# Designing a nanobody against a thioredoxin family protein

The surface this nanobody covers belongs to a thioredoxin family protein from Bacillaceae. It is a short helical stretch flanked by loops, offering exposed leucines and a proline, several polar side chains, and backbone free to form hydrogen bonds.

Target sequence: MVKEISQTDISKLQTSSKKSVVFFYTPLCGTCKLASQMLKITDEALGAESIELFECNLNLHPEMAVQWEIESVPCLLFISGGKVREKLYSFRSVDYIFEKLQVFFTVK

Starting nanobody, 115 residues: QVQLVESGGGLVQAGGSLRLSCAASGFTYRIESDAWYRQAPGKEREWVAAILFDESLIKYADSVKGRFTISRDNAKNTVYLQMNSLKPEDTAVYYCYVLAGRIYWGQGTQVTVSA

Predicted structure:
Amino acid sequence: MVKEISQTDISKLQTSSKKSVVFFYTPLCGTCKLASQMLKITDEALGAESIELFECNLNLHPEMAVQWEIESVPCLLFISGGKVREKLYSFRSVDYIFEKLQVFFTVK
Amino acid sequence: QVQLVESGGGLVQAGGSLRLSCAASGFTYRIESDAWYRQAPGKEREWVAAILFDESLIKYADSVKGRFTISRDNAKNTVYLQMNSLKPEDTAVYYCYVLAGRIYWGQGTQVTVSA
């Protein structure tokens, strides 16, 4: 399940050794709605495998835009060890996002 | 074409005040939020204050709470930063930030606070 990011979660992104994925959006962004639907389908397809998948309304967390160098929404940010591993602005398809998430969480 | 025009920077003595403005034009998408950032020499750009377009949420960095006030005039599509009780550590280039699908940055305005 994609969880709306909390201030506690944000603090942990910088210090955690675990892999996390953050979906940046805004409520008025039409393409963000489509991207969100793709992400929800992908999350359900991943099933019982628990992954740290967050969503972040960038209007409420402007500090993250500079910290993680976010240029636009929608954006899918892949973080491990406090560092950006990949940053996607094009979601393409459910199959594409599924592959990205599966590879990220299974490869060390 | 999107334009952000910042103004109001300058040199002031500690304890003084400045009012920054950022006039936005040329947007074809709805502005959702505005913010101010600043960058001191040799430091990372840091967030200062943010405001939603409908003003339902206003946030400040701890270092400026009680001294700075962000506001906007929706008719003029302009965001303001009223800076009171200025300190030398407030010296920086201040950048306007607008979120409207993309993030747009102004070119920056220098604020210098002398002891």

All structures and binding effects here are predicted by computation, not measured in a laboratory. Numbering runs sequentially along each chain rather than by an antibody scheme. Residues belong to the binder unless labelled as the target's.

At the outset, CDR1 meets target T26, L28 and N59. CDR2 and the framework cover the helical stretch around target P62, while CDR3 reaches across to target E71–V73. Each variant is built on the running best, initially the starting design.

## L52F/L57I/R102L

If you make L52F/L57I/R102L, predicted binding drops sharply. In the starting design, CDR2 residue L52 rests against target N59, L57 grazes target L60, and R102 in CDR3 lies against target S72. The variant cannot be placed reliably on the target, so its contacts offer no explanation.

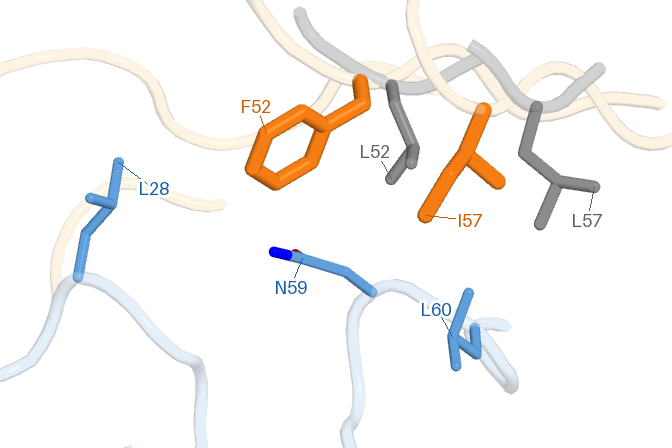
L52F and L57I near target L28, N59 and L60, with old side chains gray, new ones orange and target residues blue. Here and below, any dashes link polar atoms that lie close in one sampled model; the text goes by what most predictions agree on, which may be fewer bonds.

## Y97W/G101S

With Y97W/G101S introduced, the computed verdict is impaired binding. Both sites are in CDR3. W97 touches target P62 and A65 as tyrosine does, and S101 keeps the backbone hydrogen bond to target V73. Neither larger side chain finds a new partner, and S33 loses its packing against target N59, which may contribute.

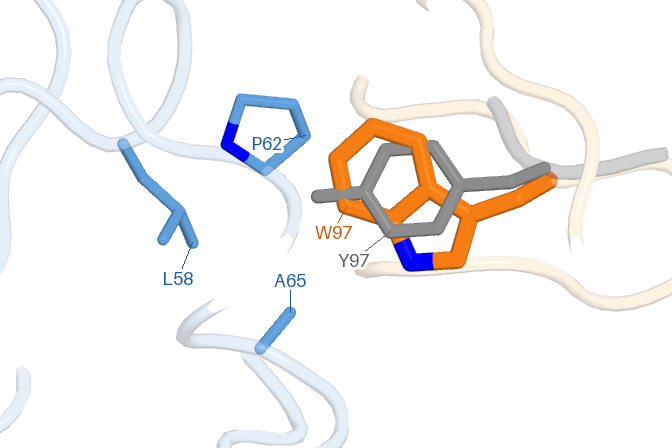
Y97W beside target L58, P62 and A65.

## L52I/I103Y

In simulations, the L52I/I103Y variant is predicted to bind far less favorably than the running best. I103, in CDR3, normally lies against target E71 and hydrogen-bonds to it backbone to backbone. A bulky ring here, or a branch near the backbone at 52, might disturb the fit, but no dependable complex emerges to tell us.

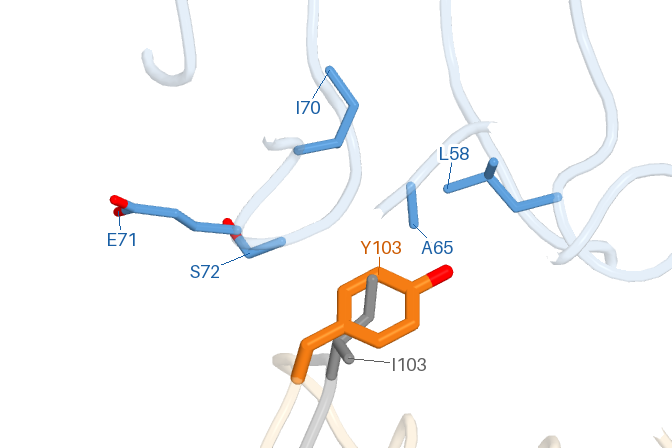
I103Y near target L58, A65 and I70–S72.

## A50M/K59R

Relative to the running best, A50M/K59R strengthens the predicted interaction. Both CDR2 positions keep their partners: M50 sits against target P62, while R59 hydrogen-bonds to the backbone of target L60 and forms a salt bridge with target E63. Framework Y37 gains a hydrogen bond to the backbone of target E63.

Methionine offers more nonpolar surface, and arginine's broad guanidinium group may serve two acceptors better than lysine can. Either could help, and both carry forward in the new running best.

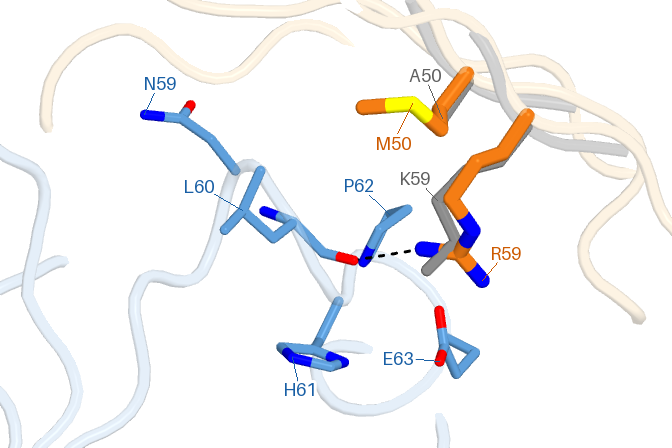
K59R and A50M along target N59–E63.

## Y97F/G101Y

Make Y97F/G101Y, and modelled binding falls steeply. F97 still meets target P62 and A65, and Y101 adds packing against target V73 while keeping the backbone bond. These contacts do not explain the loss.

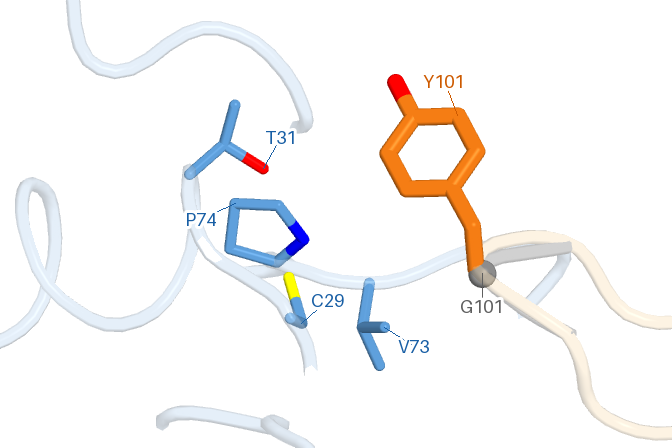
G101Y near target C29, T31, V73 and P74.

## Y97F/R102L

For Y97F/R102L, the prediction is impaired binding. F97 retains target A65 but leaves P62, and L102 loses arginine's contact with target S72. New packing appears from E32, R45 and I103 to target N59, V66 and L58, respectively. However, G101 and I103 lose their backbone bonds to target V73 and E71, suggesting that the extra packing cannot replace this anchoring of CDR3.

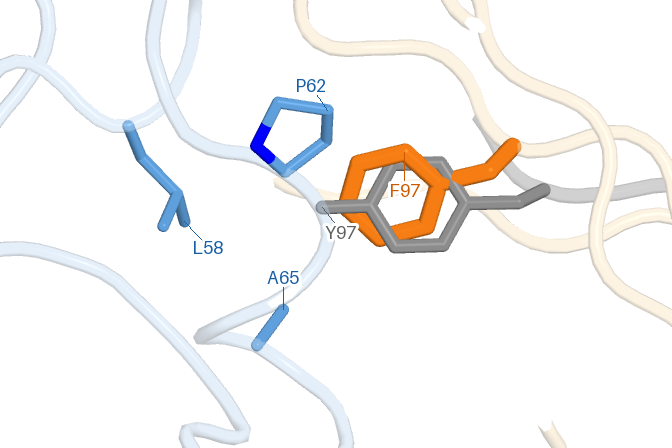
Y97F beside target L58, P62 and A65.

## R30P/L57Y

The R30P/L57Y variant is predicted to bind more favorably than the running best. In CDR1, P30 only brushes target L28, where arginine makes fuller contact. Y57, conversely, turns a marginal contact with target L60 into real packing. A broad ring suits an exposed leucine, and proline may stiffen CDR1, though their effects cannot be separated. Both join the running best.

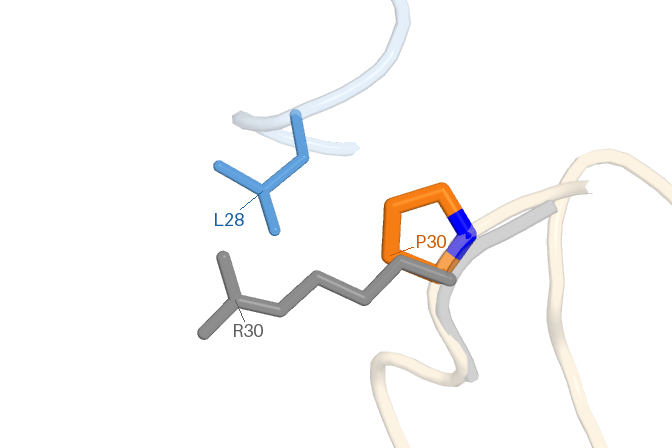
R30P beside target L28.

## E32D/R59N/L99V

Against the running best, E32D/R59N/L99V makes the predicted interaction much weaker. All three side chains shrink. D32, in CDR1, preserves glutamate's hydrogen bonds to target T26, N59 and the L28 backbone. Asparagine at 59, however, loses both the bond to target L60 and the salt bridge to target E63. In CDR3, V99 merely skims target T26 and N59, whereas leucine nestles against both and target L58.

A35 and L52 also lose contacts, while I103 gains target L58 and I70. Lost reach and charge are plausible causes of the decline.

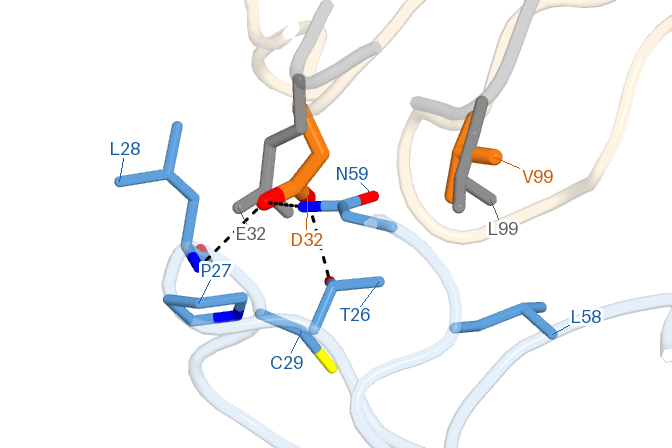
E32D and L99V among target T26–C29, L58 and N59.

## E32L/A35W

If you make E32L/A35W, expected binding goes down greatly. Leucine cannot supply the side-chain hydrogen bonds of E32, and tryptophan may crowd the spot where little A35, also in CDR1, meets target P62. Both ideas remain inferences, since the variant's position on the target is uncertain.

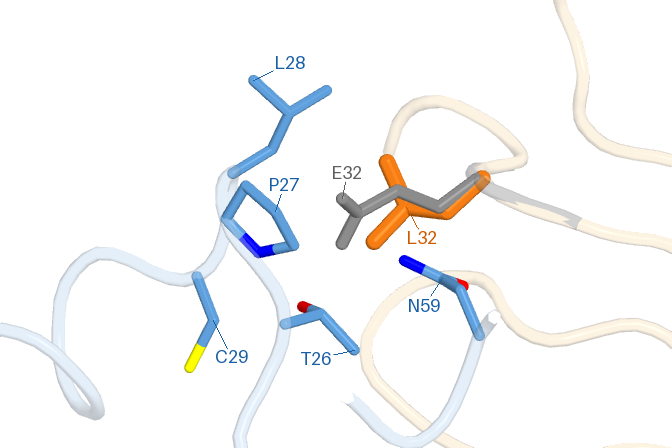
E32L near target T26–C29 and N59, with the variant overlaid on the earlier design's pose.

## M50A/E55G/G101Q

When M50A/E55G/G101Q is introduced, the computed verdict is essentially no change. Alanine still touches target P62, although Y37 stops packing there. Position 55, in CDR2, has no lasting target contact with either residue. Q101 keeps the backbone bond, lies against target C29 and V73, and hydrogen-bonds to target T31. These additions yield no net gain, and the running best stands.

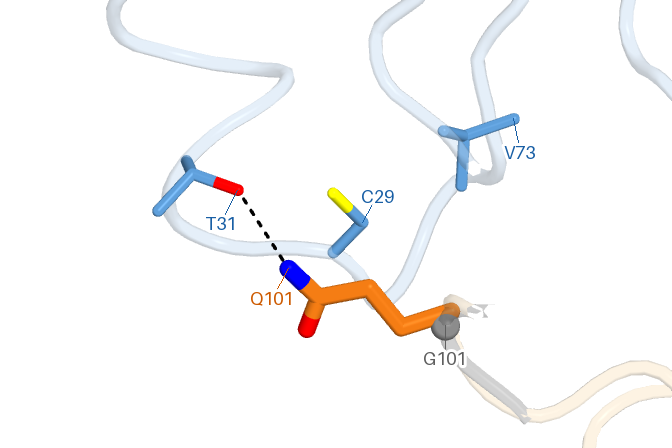
G101Q near target C29, T31 and V73.

## M50A/G101Q

In simulations, M50A/G101Q is predicted to bind about as favorably as the running best, which is retained. A50 again meets target P62, and Q101 bonds to target T31 and the V73 backbone, this time without the extra packing. Comparison with the preceding variant suggests that E55G matters little. Methionine at 50 is either dispensable or compensated for by Q101.

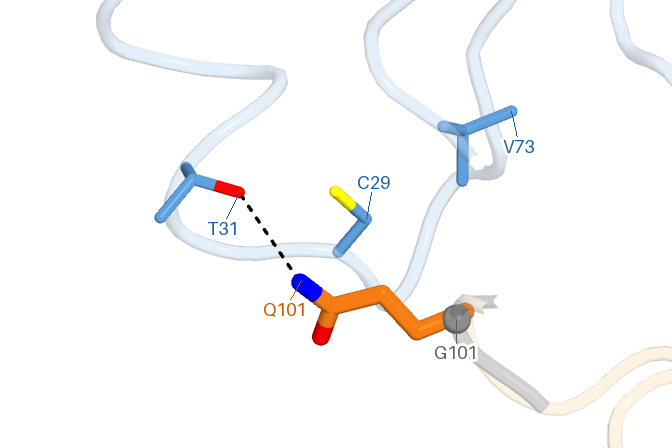
G101Q with target C29, T31 and V73.

## L52I/L99I

Relative to the running best, L52I/L99I greatly weakens the modelled interaction. L52 by now touches target N59 and L60, but I52 keeps only N59. I99 holds target L58 while losing T26 and N59, and framework W47 loses target E63. Isoleucine matches leucine in size but branches nearer the backbone, so shape appears to matter at one or both sites.

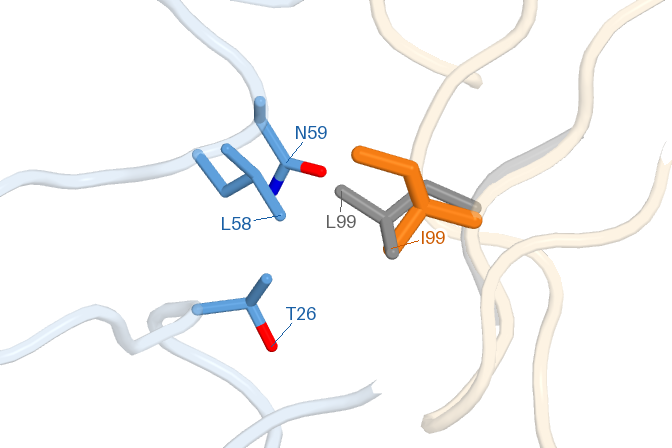
L99I near target T26, L58 and N59.

## P30L/L52F

Make P30L/L52F, and predicted binding goes down. L30 only grazes target L28, as proline does, and F52 keeps target N59 and L60. Nearby, A35 and Y37 both lose their packing against target P62. The bulkier ring or a looser CDR1 may shift how the binder sits.

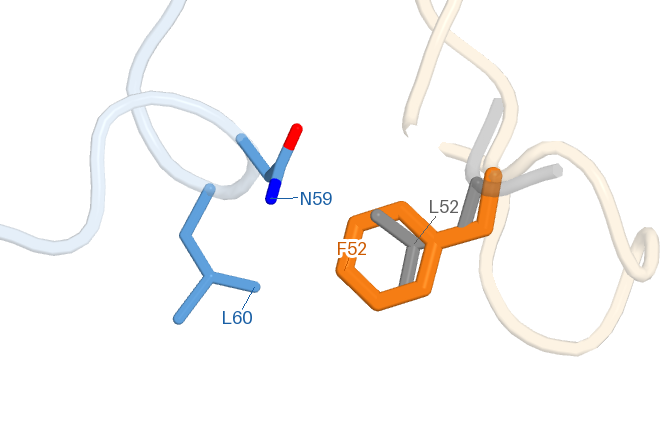
L52F beside target N59 and L60.

## E32I/Y57T

The computed verdict on E32I/Y57T is severe impairment, with no trustworthy binding geometry. Isoleucine removes the carboxylate facing target T26 and N59, and threonine removes the ring covering target L60. Either loss could be responsible.

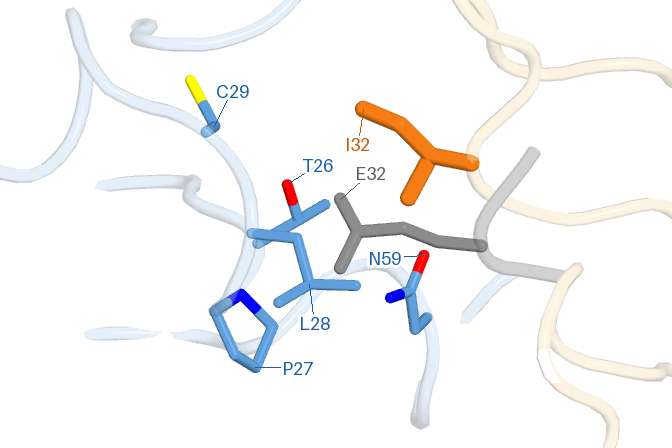
E32I near target T26–C29 and N59.

## E32P/Y97D

The E32P/Y97D variant is expected to bind far less favorably than the running best. Proline lacks glutamate's hydrogen-bonding side chain and constrains the loop, while aspartate puts a charge where Y97 meets nonpolar target P62 and A65. Both are plausible liabilities, but the modelled complex is too uncertain to confirm either.

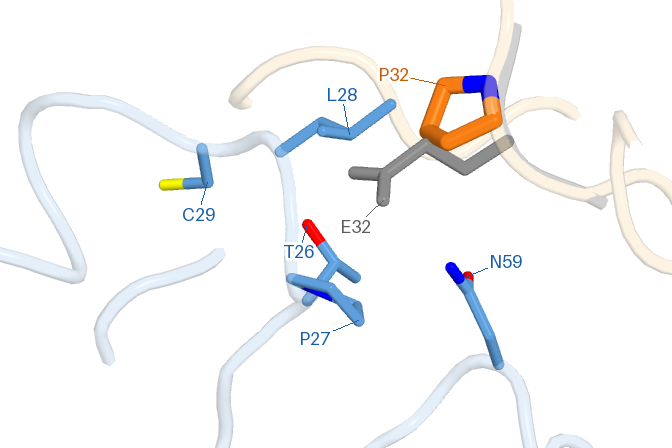
E32P near target T26–C29 and N59.

## E32D/S33R/L52I

Compared with the running best, E32D/S33R/L52I makes the predicted interaction much weaker. All three original residues contact target N59, with the small S33 of CDR1 both touching it and hydrogen-bonding to it. Arginine may be too large for this crowded spot, although the variant settles into no reliable arrangement that could show this.

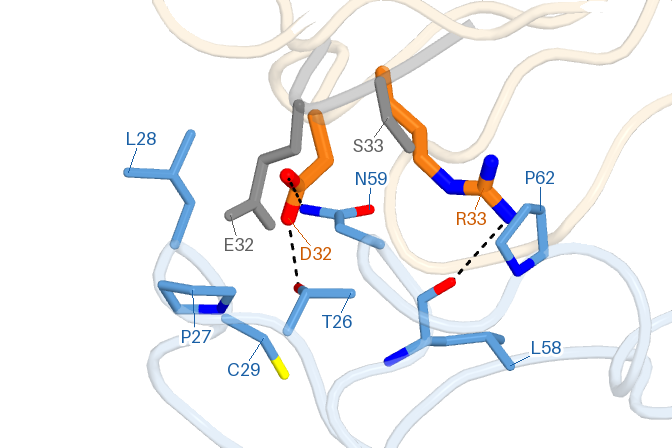
E32D and S33R near target T26–C29, L58, N59 and P62.

## P30F/L99N/G101F

If you make P30F/L99N/G101F, modelled binding decreases. F30 lies against target L28, and F101 meets target L28 and C29 while keeping its backbone bond. N99 exchanges leucine's three-way packing for a hydrogen bond to target N59. E32 gains packing on that same asparagine, and Y37 loses it on target P62. The nonpolar contact lost at 99 may outweigh what the rings add.

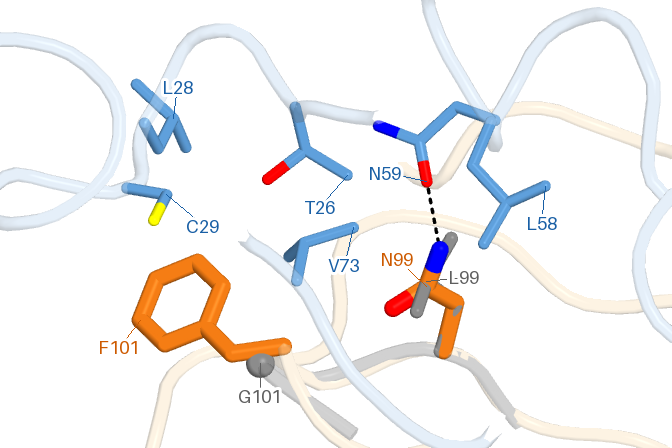
G101F and L99N among target T26, L28, C29, L58, N59 and V73.

## R59T/G101S/R102Q

With R59T/G101S/R102Q introduced, the prediction is impairment. S101 and Q102 preserve the contacts with target V73 and S72. Short, neutral T59 reaches neither target L60 nor E63, and A35 loses target P62. As with asparagine at 59, the missing salt bridge and hydrogen bond are likely contributors.

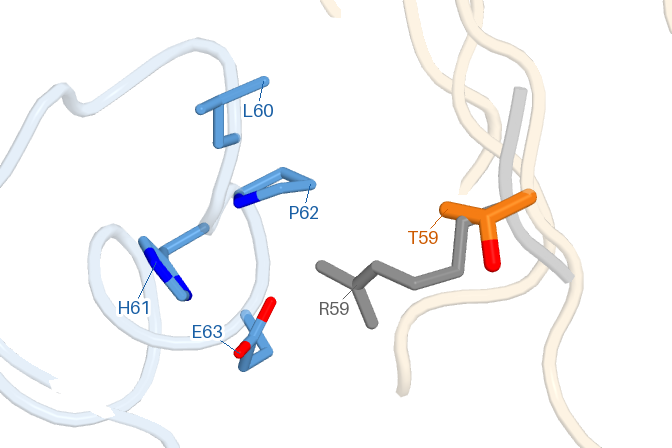
R59T beside target L60–E63.

## Y29N/Y97S/G101F

In simulations, Y29N/Y97S/G101F is predicted to bind more favorably than the running best, and all three substitutions are kept. Position 29, in CDR1, has no persistent target contact before or after. S97 gives up target P62 and A65, while F101 adds packing against target L28 and C29 and retains the backbone bond to target V73.

The gain comes despite the loss of E32's hydrogen bond to target N59, Y37's to the target E63 backbone, and A35's contact with target P62. The new ring, here with L99 intact, is an attractive explanation, but no variant tests it alone.

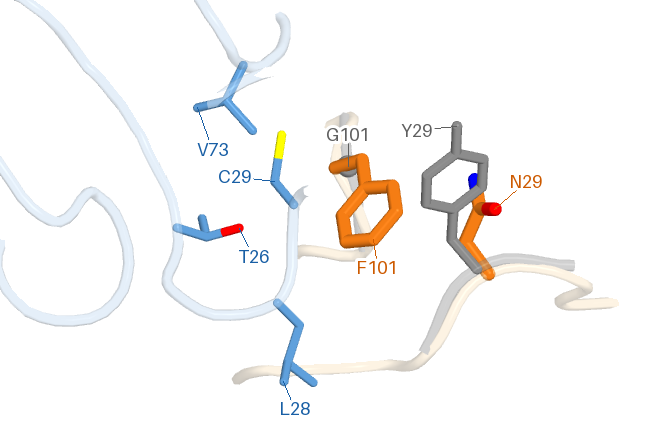
G101F and Y29N near target T26, L28, C29 and V73.

## The resulting design

The overall best carries Y29N/R30P/A50M/L57Y/K59R/Y97S/G101F. It is predicted to bind far better than the starting design, and its interface is modelled with confidence.

Final sequence: QVQLVESGGGLVQAGGSLRLSCAASGFTNPIESDAWYRQAPGKEREWVAMILFDESYIRYADSVKGRFTISRDNAKNTVYLQMNSLKPEDTAVYYCSVLAFRIYWGQGTQVTVSA

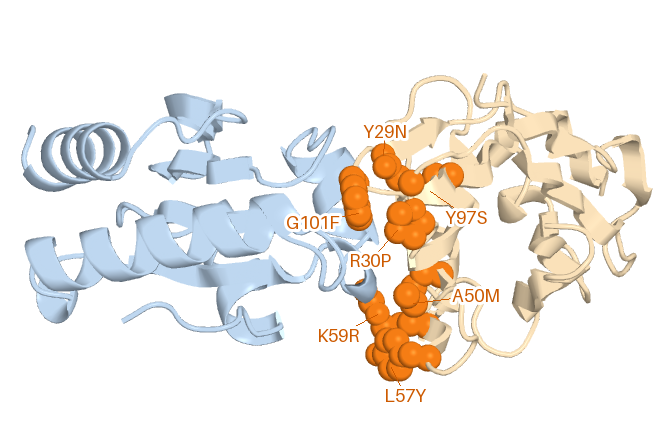
The whole final complex, with the target pale blue, the binder pale orange and side chains that differ from the start as orange spheres.

## What this target wants

Because substitutions were always made in groups, these preferences are inferences. Around target T26, L28, L58 and N59, the predictions favor glutamate at 32 and a small serine at 33 for hydrogen bonding, with leucines at 52 and 99 for fit. Every variant replacing any of these fares worse, even with a close relative such as aspartate or isoleucine.

Along the helical stretch, they favor a long, positive side chain at 59 that reaches target E63 and the L60 backbone, and tyrosine at 57 over target L60. Framework Y37, W47 and W105 cover target P62, E63 and V66, joined by methionine or alanine at 50. Position 97 can do without its ring, at least alongside N29 and F101.

In CDR3, they favor keeping the backbone bonds from 101 and 103 to target V73 and E71. Phenylalanine at 101 can extend the interface to target L28 and C29, though a ring there is no guarantee of improvement. The changes to avoid are those that remove the carboxylate at 32, shorten and neutralize 59, reshape either leucine, or pull the CDR3 backbone away from the target.